# Mutating a nanobody against a Pseudomonas Sel1 repeat protein

The target was a Sel1 repeat family protein from Pseudomonas. The nanobody's site lay on a helical, arginine-rich surface and the adjoining acidic tail.

Target sequence: MKFRTNSSSVTPSGSPAEAPKKRFSLRVAIWLLDNPRLGTNPSIKHVAGHLLKQPARQGVVLAQSRLGQLMCRDCGSKRDQRIGQALLRNAARAGDESAQQELNKIED

Starting nanobody: QVQLVESGGGLVQAGGSLRLSCAASRRTFDFLAMAWFRQAPGKEREFVAKIKDVGGRTTYGDSVKGRFTISRDNAEYLVYLQMDSLKPEDTAVYYCAASNYLSKKRFEESVDYWGQGTQVTVSS

Backbone model:
Amino acid sequence: MKFRTNSSSVTPSGSPAEAPKKRFSLRVAIWLLDNPRLGTNPSIKHVAGHLLKQPARQGVVLAQSRLGQLMCRDCGSKRDQRIGQALLRNAARAGDESAQQELNKIED
Amino acid sequence: QVQLVESGGGLVQAGGSLRLSCAASRRTFDFLAMAWFRQAPGKEREFVAKIKDVGGRTTYGDSVKGRFTISRDNAEYLVYLQMDSLKPEDTAVYYCAASNYLSKKRFEESVDYWGQGTQVTVSS
Repeated sequence: MKFRTNSSSVTPSGSPAEAPKKRFSLRVAIWLLDNPRLGTNPSIKHVAGHLLKQPARQGVVLAQSRLGQLMCRDCGSKRDQRIGQALLRNAARAGDESAQQELNKIED
Repeated sequence: QVQLVESGGGLVQAGGSLRLSCAASRRTFDFLAMAWFRQAPGKEREFVAKIKDVGGRTTYGDSVKGRFTISRDNAEYLVYLQMDSLKPEDTAVYYCAASNYLSKKRFEESVDYWGQGTQVTVSS
């Protein structure tokens, strides 16, 4: 998945009200994934992954790290694994240790 | 869209050294690994060396360990292969390779981009 950097300069949908909702979805997703009972449930992981898509697209490092981990671990397609690894690479370069560790486990 | 361009190949006497370079035709931050392969006439393509983007871990083929060194110039997005103690058996076309994907299988299967190759000839 590649993120465009310049198309969001259009202002009509950039209202402050949308920003708080996107931050909330990030917090909900992280809470779901970190819950010892819920975070292992495949349906819950799917919901959390969906909630992480927009923050990850916007460059939120934590969202990129967590969505990348989900896509590499829980999605079976090579396409999803490629997208997940790209997210992990972005997060790792921004200093996210969990993303660095995840990439280091993959193939040598 | 992305092209890998090798340079630094040529003719060298046994025991000599060469340094190969590989550059992308445009800067890219998407590669998770870059590598060198080689192919001698009549032989299958052989893995030579690999370097991962995150962490910088290097891996070498058995036939070149201790003699070849892969490295990166992060500022210029260049990958090098320093080849020392060259032998006639190292004569081959050397290819730069890059991937946006890491696999538990052989790295060759995950290569997304191949260079055109540069000839290295080691005379005895």

All structures and binding effects described here were computed, not measured. Residues are numbered sequentially along each chain, not by an antibody scheme. Every mutation was in the binder, and each mutant was built from and compared with the reference, the best design so far.

## p.Phe29Asp, p.Asp53Leu, p.Leu102Ala

The Phe29 backbone hydrogen-bonded to target Arg89, and Asp53 formed salt bridges with target Arg89 and Arg93. Leu102 lay against target Ile106, its backbone bonded to target Gln85. The predicted effect on binding was strongly unfavorable. No reliable pose emerged, leaving the cause unclear.

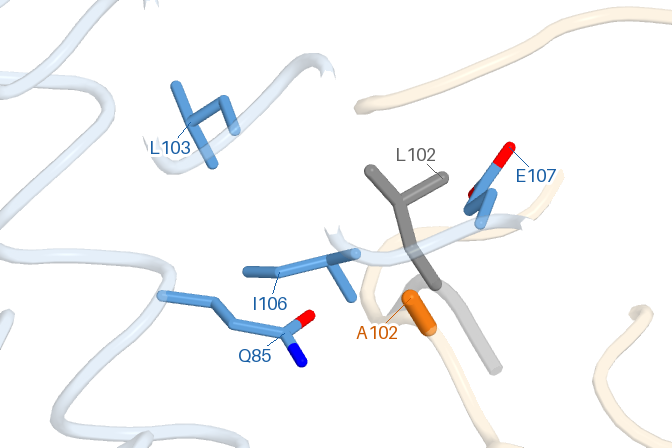
The p.Leu102Ala site near target Gln85 and Ile106, with the old side chain gray, the new orange and target residues blue. Dashes in these pictures mark polar contacts in a single prediction; only those that persist from model to model count as bonds in the text.

## p.Phe29Leu, p.Phe31Tyr, p.Asp53Asn, p.Tyr101Ser

Both phenylalanine backbones bonded to target Arg89, also a partner of Asp53, while Tyr101 covered target Gln81, Arg82 and Gln85. Predicted affinity decreased sharply. The pose was uncertain, but losing the tyrosine ring may have cost packing.

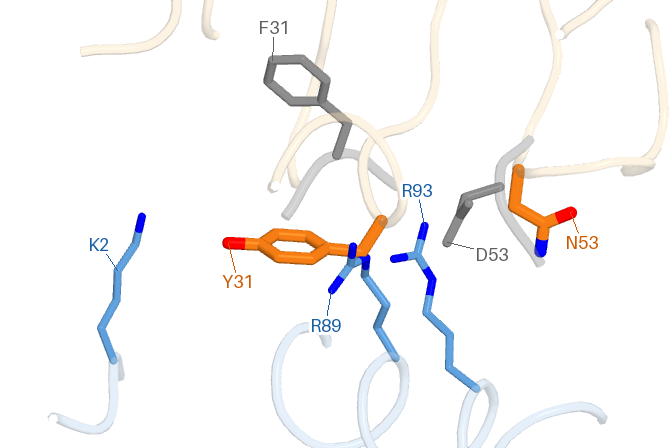
Mutations p.Asp53Asn and p.Phe31Tyr, overlaid on the earlier pose near target Arg89 and Arg93.

## p.Gly55Asn

Gly55, in CDR2, had no lasting target contact. Versus the reference, the mutant was predicted to bind worse. Asn55 touched and hydrogen-bonded to target Asn104, a gain that did not explain the decline.

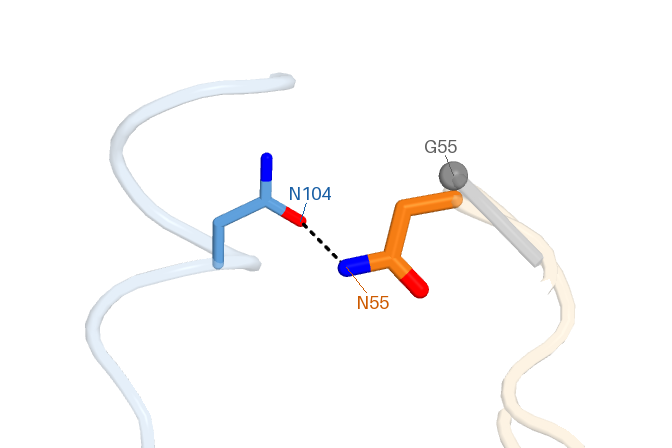
Mutation p.Gly55Asn beside target Asn104.

## p.Phe29Thr, p.Asp30Pro, p.Asn100Glu, p.Lys104Arg

In CDR1, Phe29 bonded to target Arg89, which Asp30 grazed. In CDR3, Asn100 brushed target Arg82 and Gln85, and Lys104 brushed target Glu107. The modelled hold on the target was stronger, and this mutant became the reference.

Arg104 settled against target Ile106, Thr29 lost the backbone bond, and Pro30 and Glu100 remained peripheral. New packing or a proline-stiffened loop may have helped, though no mutation was isolated.

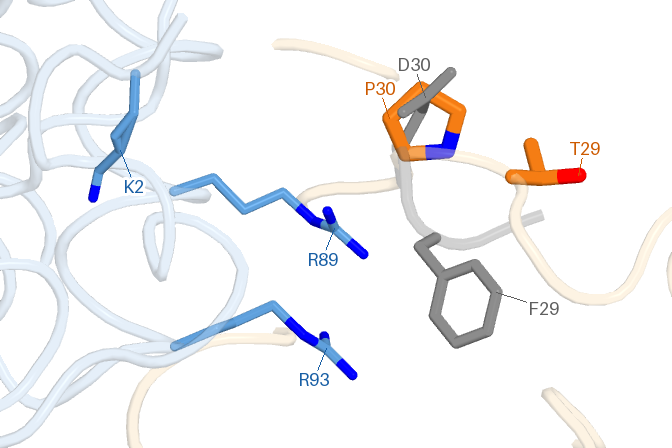
Mutations p.Asp30Pro and p.Phe29Thr near target Arg89 and Arg93.

## p.Leu32Val, p.Arg57Ala, p.Arg104Lys, p.Phe107Ala

Leu32 nestled among target Gln85, Arg89 and Leu103. Binder Arg57, Arg104 and Phe107 met target Glu107, Ile106 and Asp108, respectively. The mutant was expected to bind far less avidly than the reference. It could not be placed reliably; shorter side chains plausibly sacrificed packing and the Arg57 salt bridge.

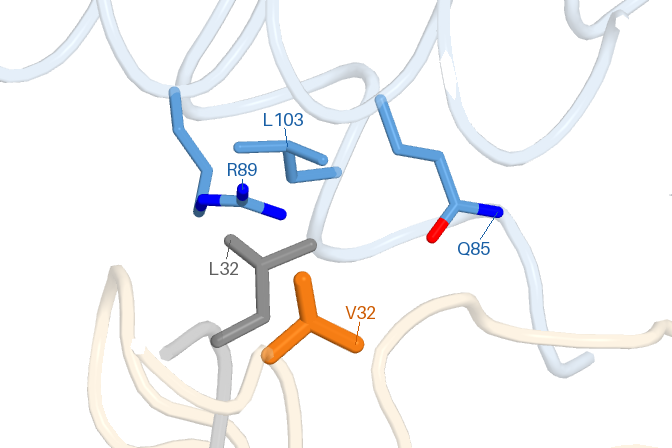
Mutation p.Leu32Val among target Gln85, Arg89 and Leu103.

## p.Leu32Trp, p.Asp53Arg, p.Ser103Arg, p.Ser110Asn

Leu32 sat against the target's helices, Asp53 paired with target Arg93, and both serines skimmed the acidic tail. The computed effect was highly unfavorable for binding. With no dependable pose, crowding by tryptophan and repulsion between arginines remained conjectures.

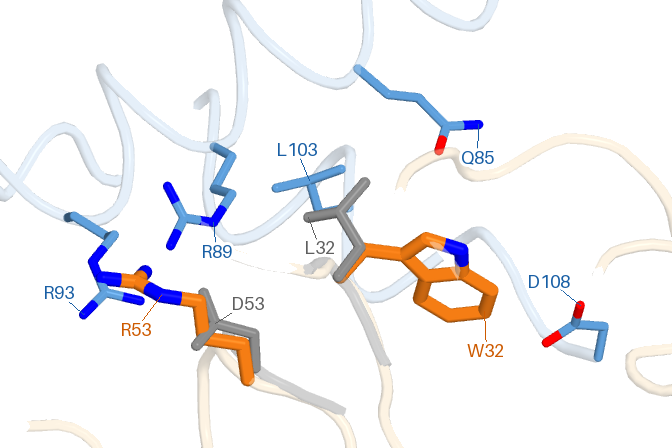
Mutations p.Leu32Trp and p.Asp53Arg, overlaid on the earlier pose near target Arg89, Arg93 and Leu103.

## p.Pro30Val, p.Tyr101Leu, p.Asp112Pro

Pro30 grazed target Arg89, Tyr101 rested on target Arg82 and Gln85, and Asp112 formed a salt bridge with that same Arg82. Modelled affinity decreased.

Val30 packed against target Ala86 and Arg89, and Leu101 against target Lys78, Gln81 and Gln85. The salt bridge disappeared, as did binder Lys52's hydrogen bond to the target Leu103 backbone. These polar losses apparently outweighed the contacts gained here and elsewhere.

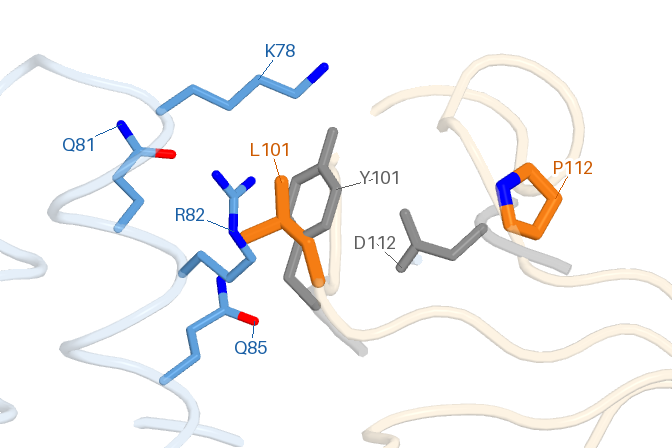
Mutations p.Tyr101Leu and p.Asp112Pro with target Lys78, Gln81, Arg82 and Gln85.

## p.Pro30Phe, p.Phe31Ala, p.Leu32Ala, p.Lys52Asp

Pro30 and Phe31 brushed target Arg89, Leu32 packed against it, and Lys52 bonded to the backbone of target Leu103 and Ile106. The mutant was predicted to bind far worse than the reference. Its placement was unresolved, but aspartate cannot replace lysine as a donor to backbone carbonyls, a likely handicap.

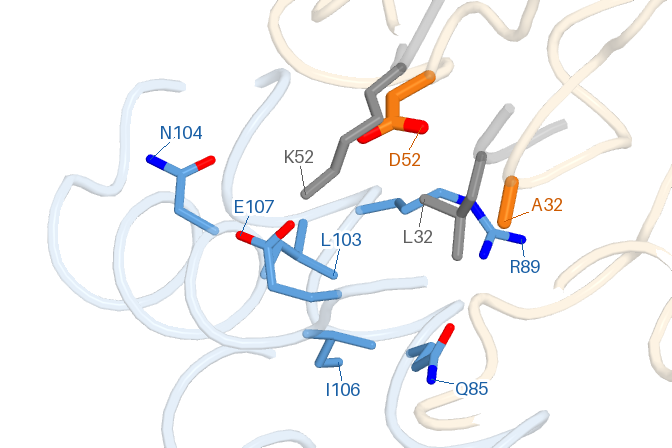
Mutations p.Leu32Ala and p.Lys52Asp near target Arg89, Leu103 and Ile106.

## p.Gly55Asp, p.Glu100Val, p.Ser103Thr, p.Asp112Pro

Gly55, Glu100 and Ser103 lightly touched the target's Asn104, Arg82 and tail, respectively, while Asp112 paired with target Arg82. The computed hold was much weaker.

Asp55 and Val100 packed more closely, and Thr103 stayed marginal. Proline again removed the salt bridge, and binder Lys52 again lost its bond to target Leu103, suggesting that these interactions mattered.

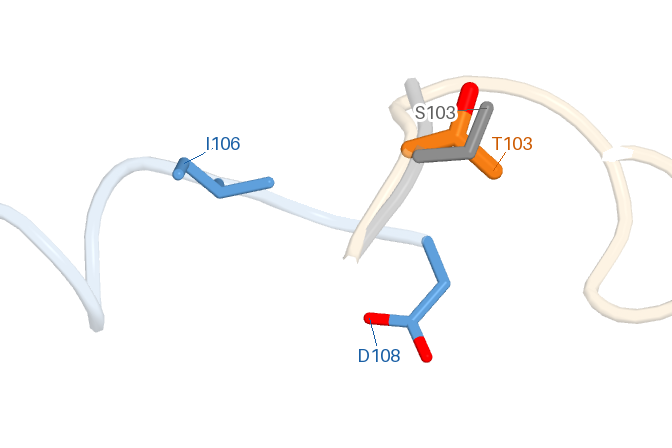
Mutation p.Ser103Thr beside target Ile106 and Asp108.

## p.Asp53Leu

Asp53, in CDR2, formed a salt bridge with target Arg93. The mutant was expected to bind more avidly than the reference, and replaced it.

Leu53 made no steady contact, but neighboring Lys52 gained a hydrogen bond to the target Asn104 backbone. Giving up the salt bridge may have let the loop sit better. This mutation had appeared in the first mutant, a reminder that a group's result need not apply to each member.

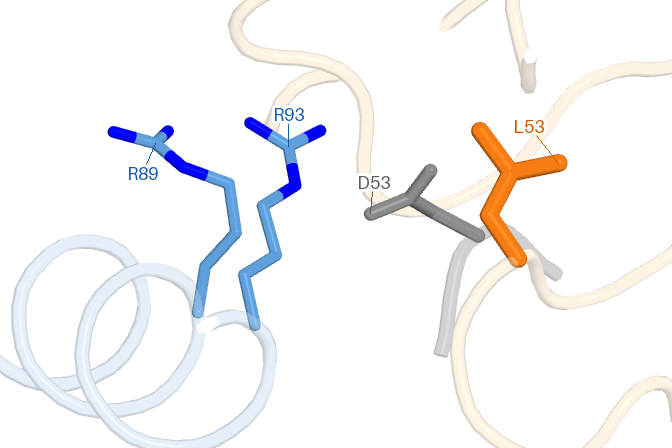
Mutation p.Asp53Leu near target Arg89 and Arg93.

## p.Arg106Asn

Arg106, in CDR3, had no regular partner on the target. The predicted effect was roughly neutral for binding, and the reference stayed. Asn106 also found no partner, which probably explained the tolerance.

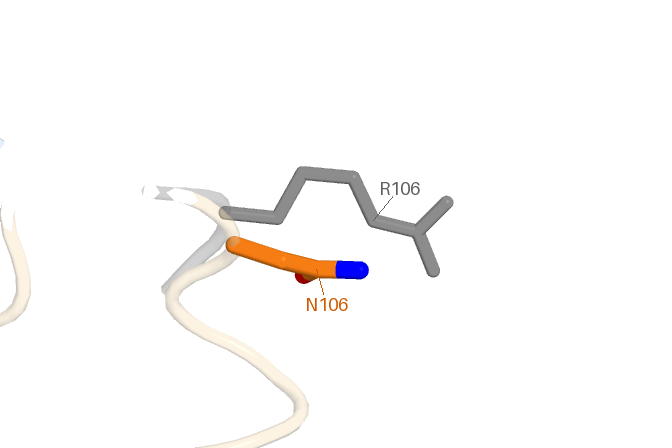
Mutation p.Arg106Asn, with no target residue close enough to draw.

## p.Phe31Asp, p.Lys50Asn, p.Arg57Ser, p.Leu102His

The Phe31 backbone bonded to target Arg93, Lys50 paired with target Asp108, Arg57 grazed target Glu107, and Leu102 contacted target Gln85 and Ile106. Predicted affinity fell steeply. No trustworthy pose remained; removing positive charge near the acidic tail may have contributed.

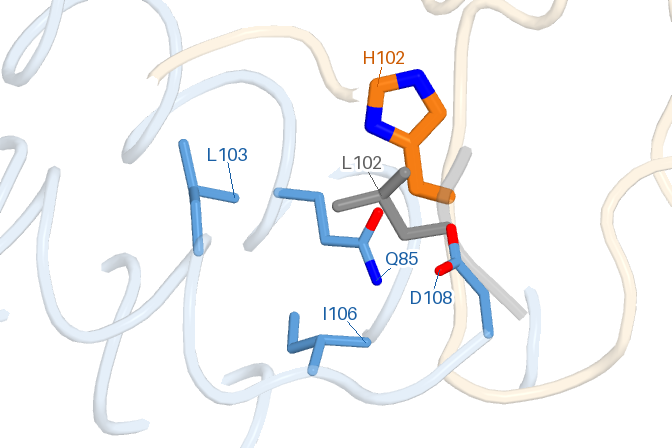
Mutation p.Leu102His, overlaid on the earlier pose near target Gln85 and Ile106.

## p.Thr29Leu, p.Arg57Glu, p.Tyr101Asp

Thr29's backbone bonded to target Arg93, Arg57 skimmed target Glu107, and Tyr101 spanned target Lys78, Gln81, Arg82 and Gln85. Versus the reference, modelled binding was far worse. The geometry was uncertain, but lost aromatic packing and repulsion from the tail were plausible causes.

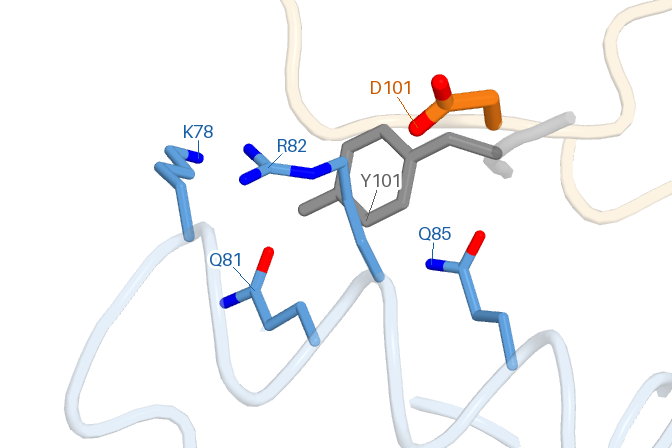
Mutation p.Tyr101Asp with target Lys78, Gln81, Arg82 and Gln85.

## p.Gly55Asn, p.Gly56Ser, p.Val111Ala

Gly55 just reached target Asn104, while Gly56 and Val111 had no stable contacts. The predicted hold was stronger, making this the new reference.

Asn55 packed against and hydrogen-bonded to target Asn104; Ser56 and Ala111 remained unengaged. Binder Arg104 gained contact with target Glu107, and binder Val54 left target Ala92. Since p.Gly55Asn alone had been unfavorable, the difference presumably lay in its companions or the intervening mutations.

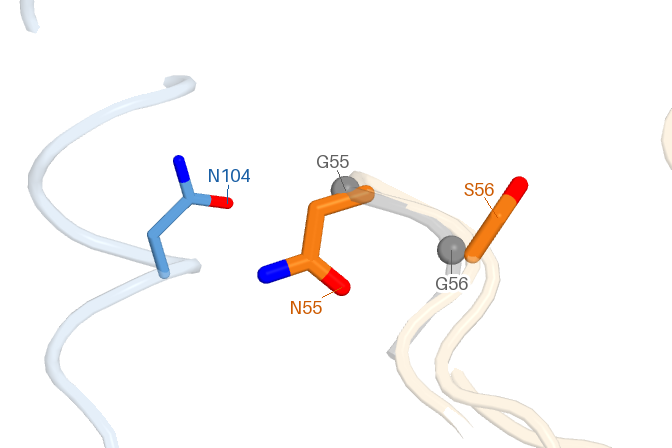
Mutations p.Gly55Asn and p.Gly56Ser near target Asn104, with the old binder overlaid on the new pose.

## p.Arg104Tyr, p.Asp112Ser, p.Tyr113Asp

Arg104 leaned on target Glu107, Asp112 paired with target Arg82, and Tyr113 lacked a steady partner. The mutant was expected to bind much less avidly. It had no clear pose, perhaps because two complementary charges were gone.

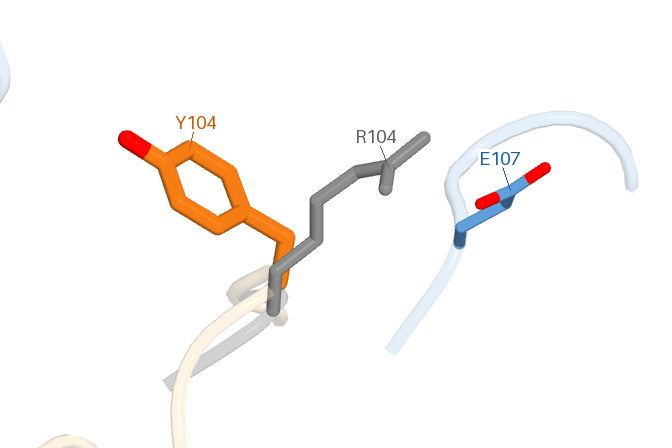
Mutation p.Arg104Tyr, overlaid on the earlier pose beside target Glu107.

## p.Pro30Phe, p.Asn55Arg, p.Leu102Ala, p.Arg104Ser

Pro30, Asn55 and Leu102 hydrogen-bonded to target Arg89, Asn104 and Gln85, respectively, and binder Leu102 and Arg104 lay against the tail. The computed effect on binding was severely unfavorable. New contacts could not be assigned, but alanine and serine likely supported the tail poorly.

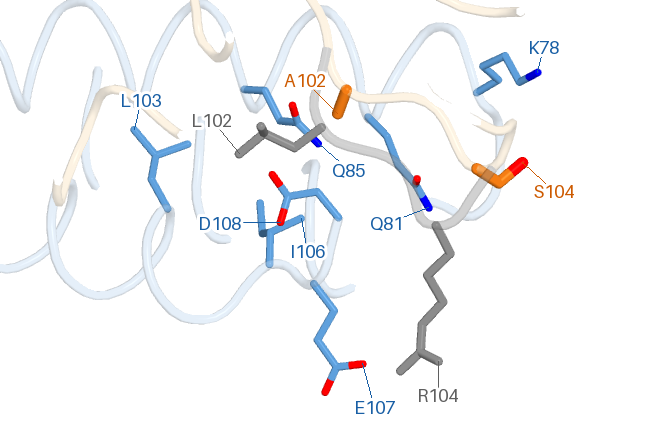
Mutations p.Leu102Ala and p.Arg104Ser, overlaid on the earlier pose near target Gln85, Ile106 and Glu107.

## p.Pro30Gly, p.Val54Tyr, p.Tyr113Asn

Pro30's backbone bonded to target Arg89, Val54 fitted against target Gln100 and Leu103, and Tyr113 was unengaged. Predicted affinity dropped greatly. No pose was convincing; glycine may have loosened CDR1, or tyrosine overfilled valine's space.

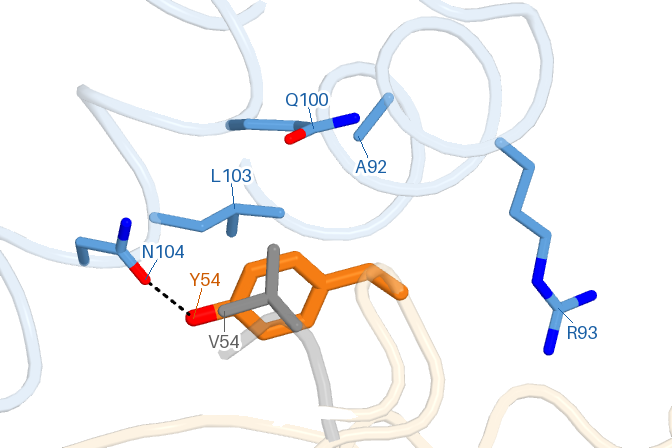
Mutation p.Val54Tyr near target Ala92, Gln100 and Leu103.

## p.Leu53Phe, p.Asn55Gly, p.Leu102Ala

Leu53 had no lasting contact, Asn55 bonded to target Asn104, and Leu102 packed against target Ile106 and Asp108. The mutant was predicted to bind far worse than the reference. Like every mutant containing p.Leu102Ala, it lacked a reliable pose, implicating that truncation without isolating it.

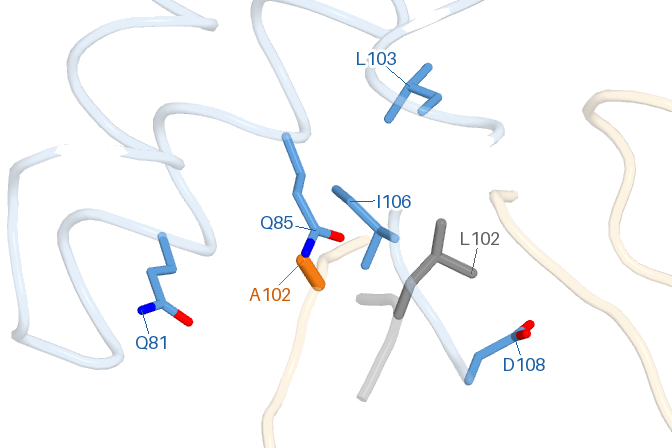
Mutation p.Leu102Ala, overlaid on the earlier pose near target Ile106 and Asp108.

## p.Glu100Leu, p.Leu102Met, p.Tyr113Val

Glu100 brushed target Arg82 and Gln85, Leu102 linked target Gln85 with the tail, and Tyr113 had no regular partner. The modelled hold was far weaker. The pose was indeterminate, though flexible methionine may have fitted less well than branched leucine.

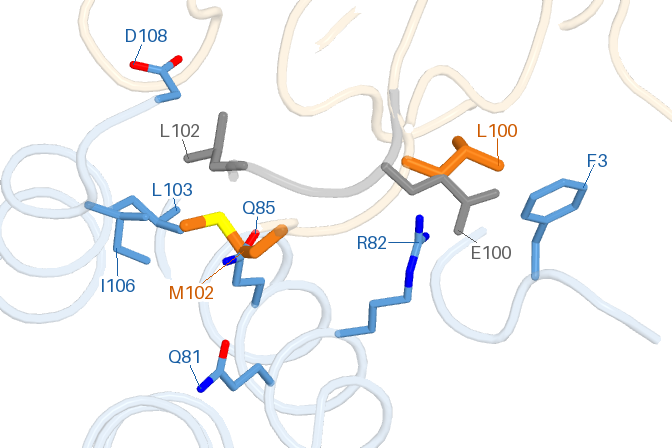
Mutations p.Leu102Met and p.Glu100Leu, overlaid on the earlier pose near target Arg82, Gln85 and Ile106.

## The final design and what the predictions favored

Best design: QVQLVESGGGLVQAGGSLRLSCAASRRTTPFLAMAWFRQAPGKEREFVAKIKLVNSRTTYGDSVKGRFTISRDNAEYLVYLQMDSLKPEDTAVYYCAASEYLSRKRFEESADYWGQGTQVTVSS

This nanobody carried p.Phe29Thr, p.Asp30Pro, p.Asp53Leu, p.Gly55Asn, p.Gly56Ser, p.Asn100Glu, p.Lys104Arg and p.Val111Ala. It was predicted to bind far better than the start, with a confidently modelled interface.

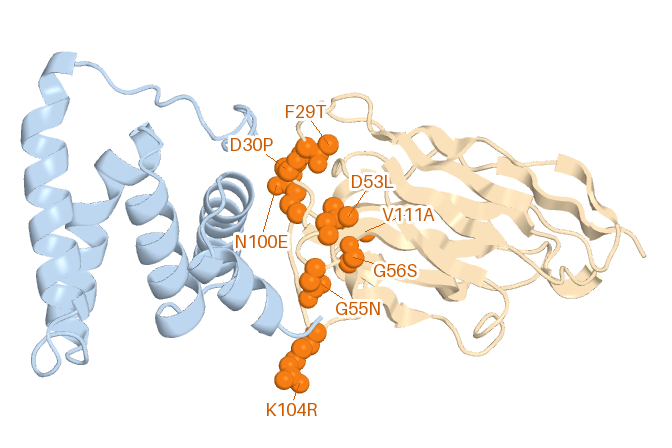
The final complex, with the target pale blue, the binder pale orange and side chains differing from the start as orange spheres.

Along the target's helices, the predictions favored an aromatic residue at binder position 101 and medium-sized aliphatic ones at 32 and 54. Binder Asp112 and Glu76 supplied acidic partners for target Arg82 and Arg93, while the CDR1 backbone bonded to target Arg89 and Arg93.

Toward the tail, they favored leucine at binder position 102 and positive side chains: Lys50 for target Asp108, Lys52 for the target backbone, and Arg104 beside target Glu107. Leucine was preferred to aspartate at binder position 53, whereas the value of Asn55 depended on context.

The predictions argued against shrinking the packing residues or removing those complementary charges, although that evidence came from combined mutations. An added contact alone did not guarantee better predicted binding.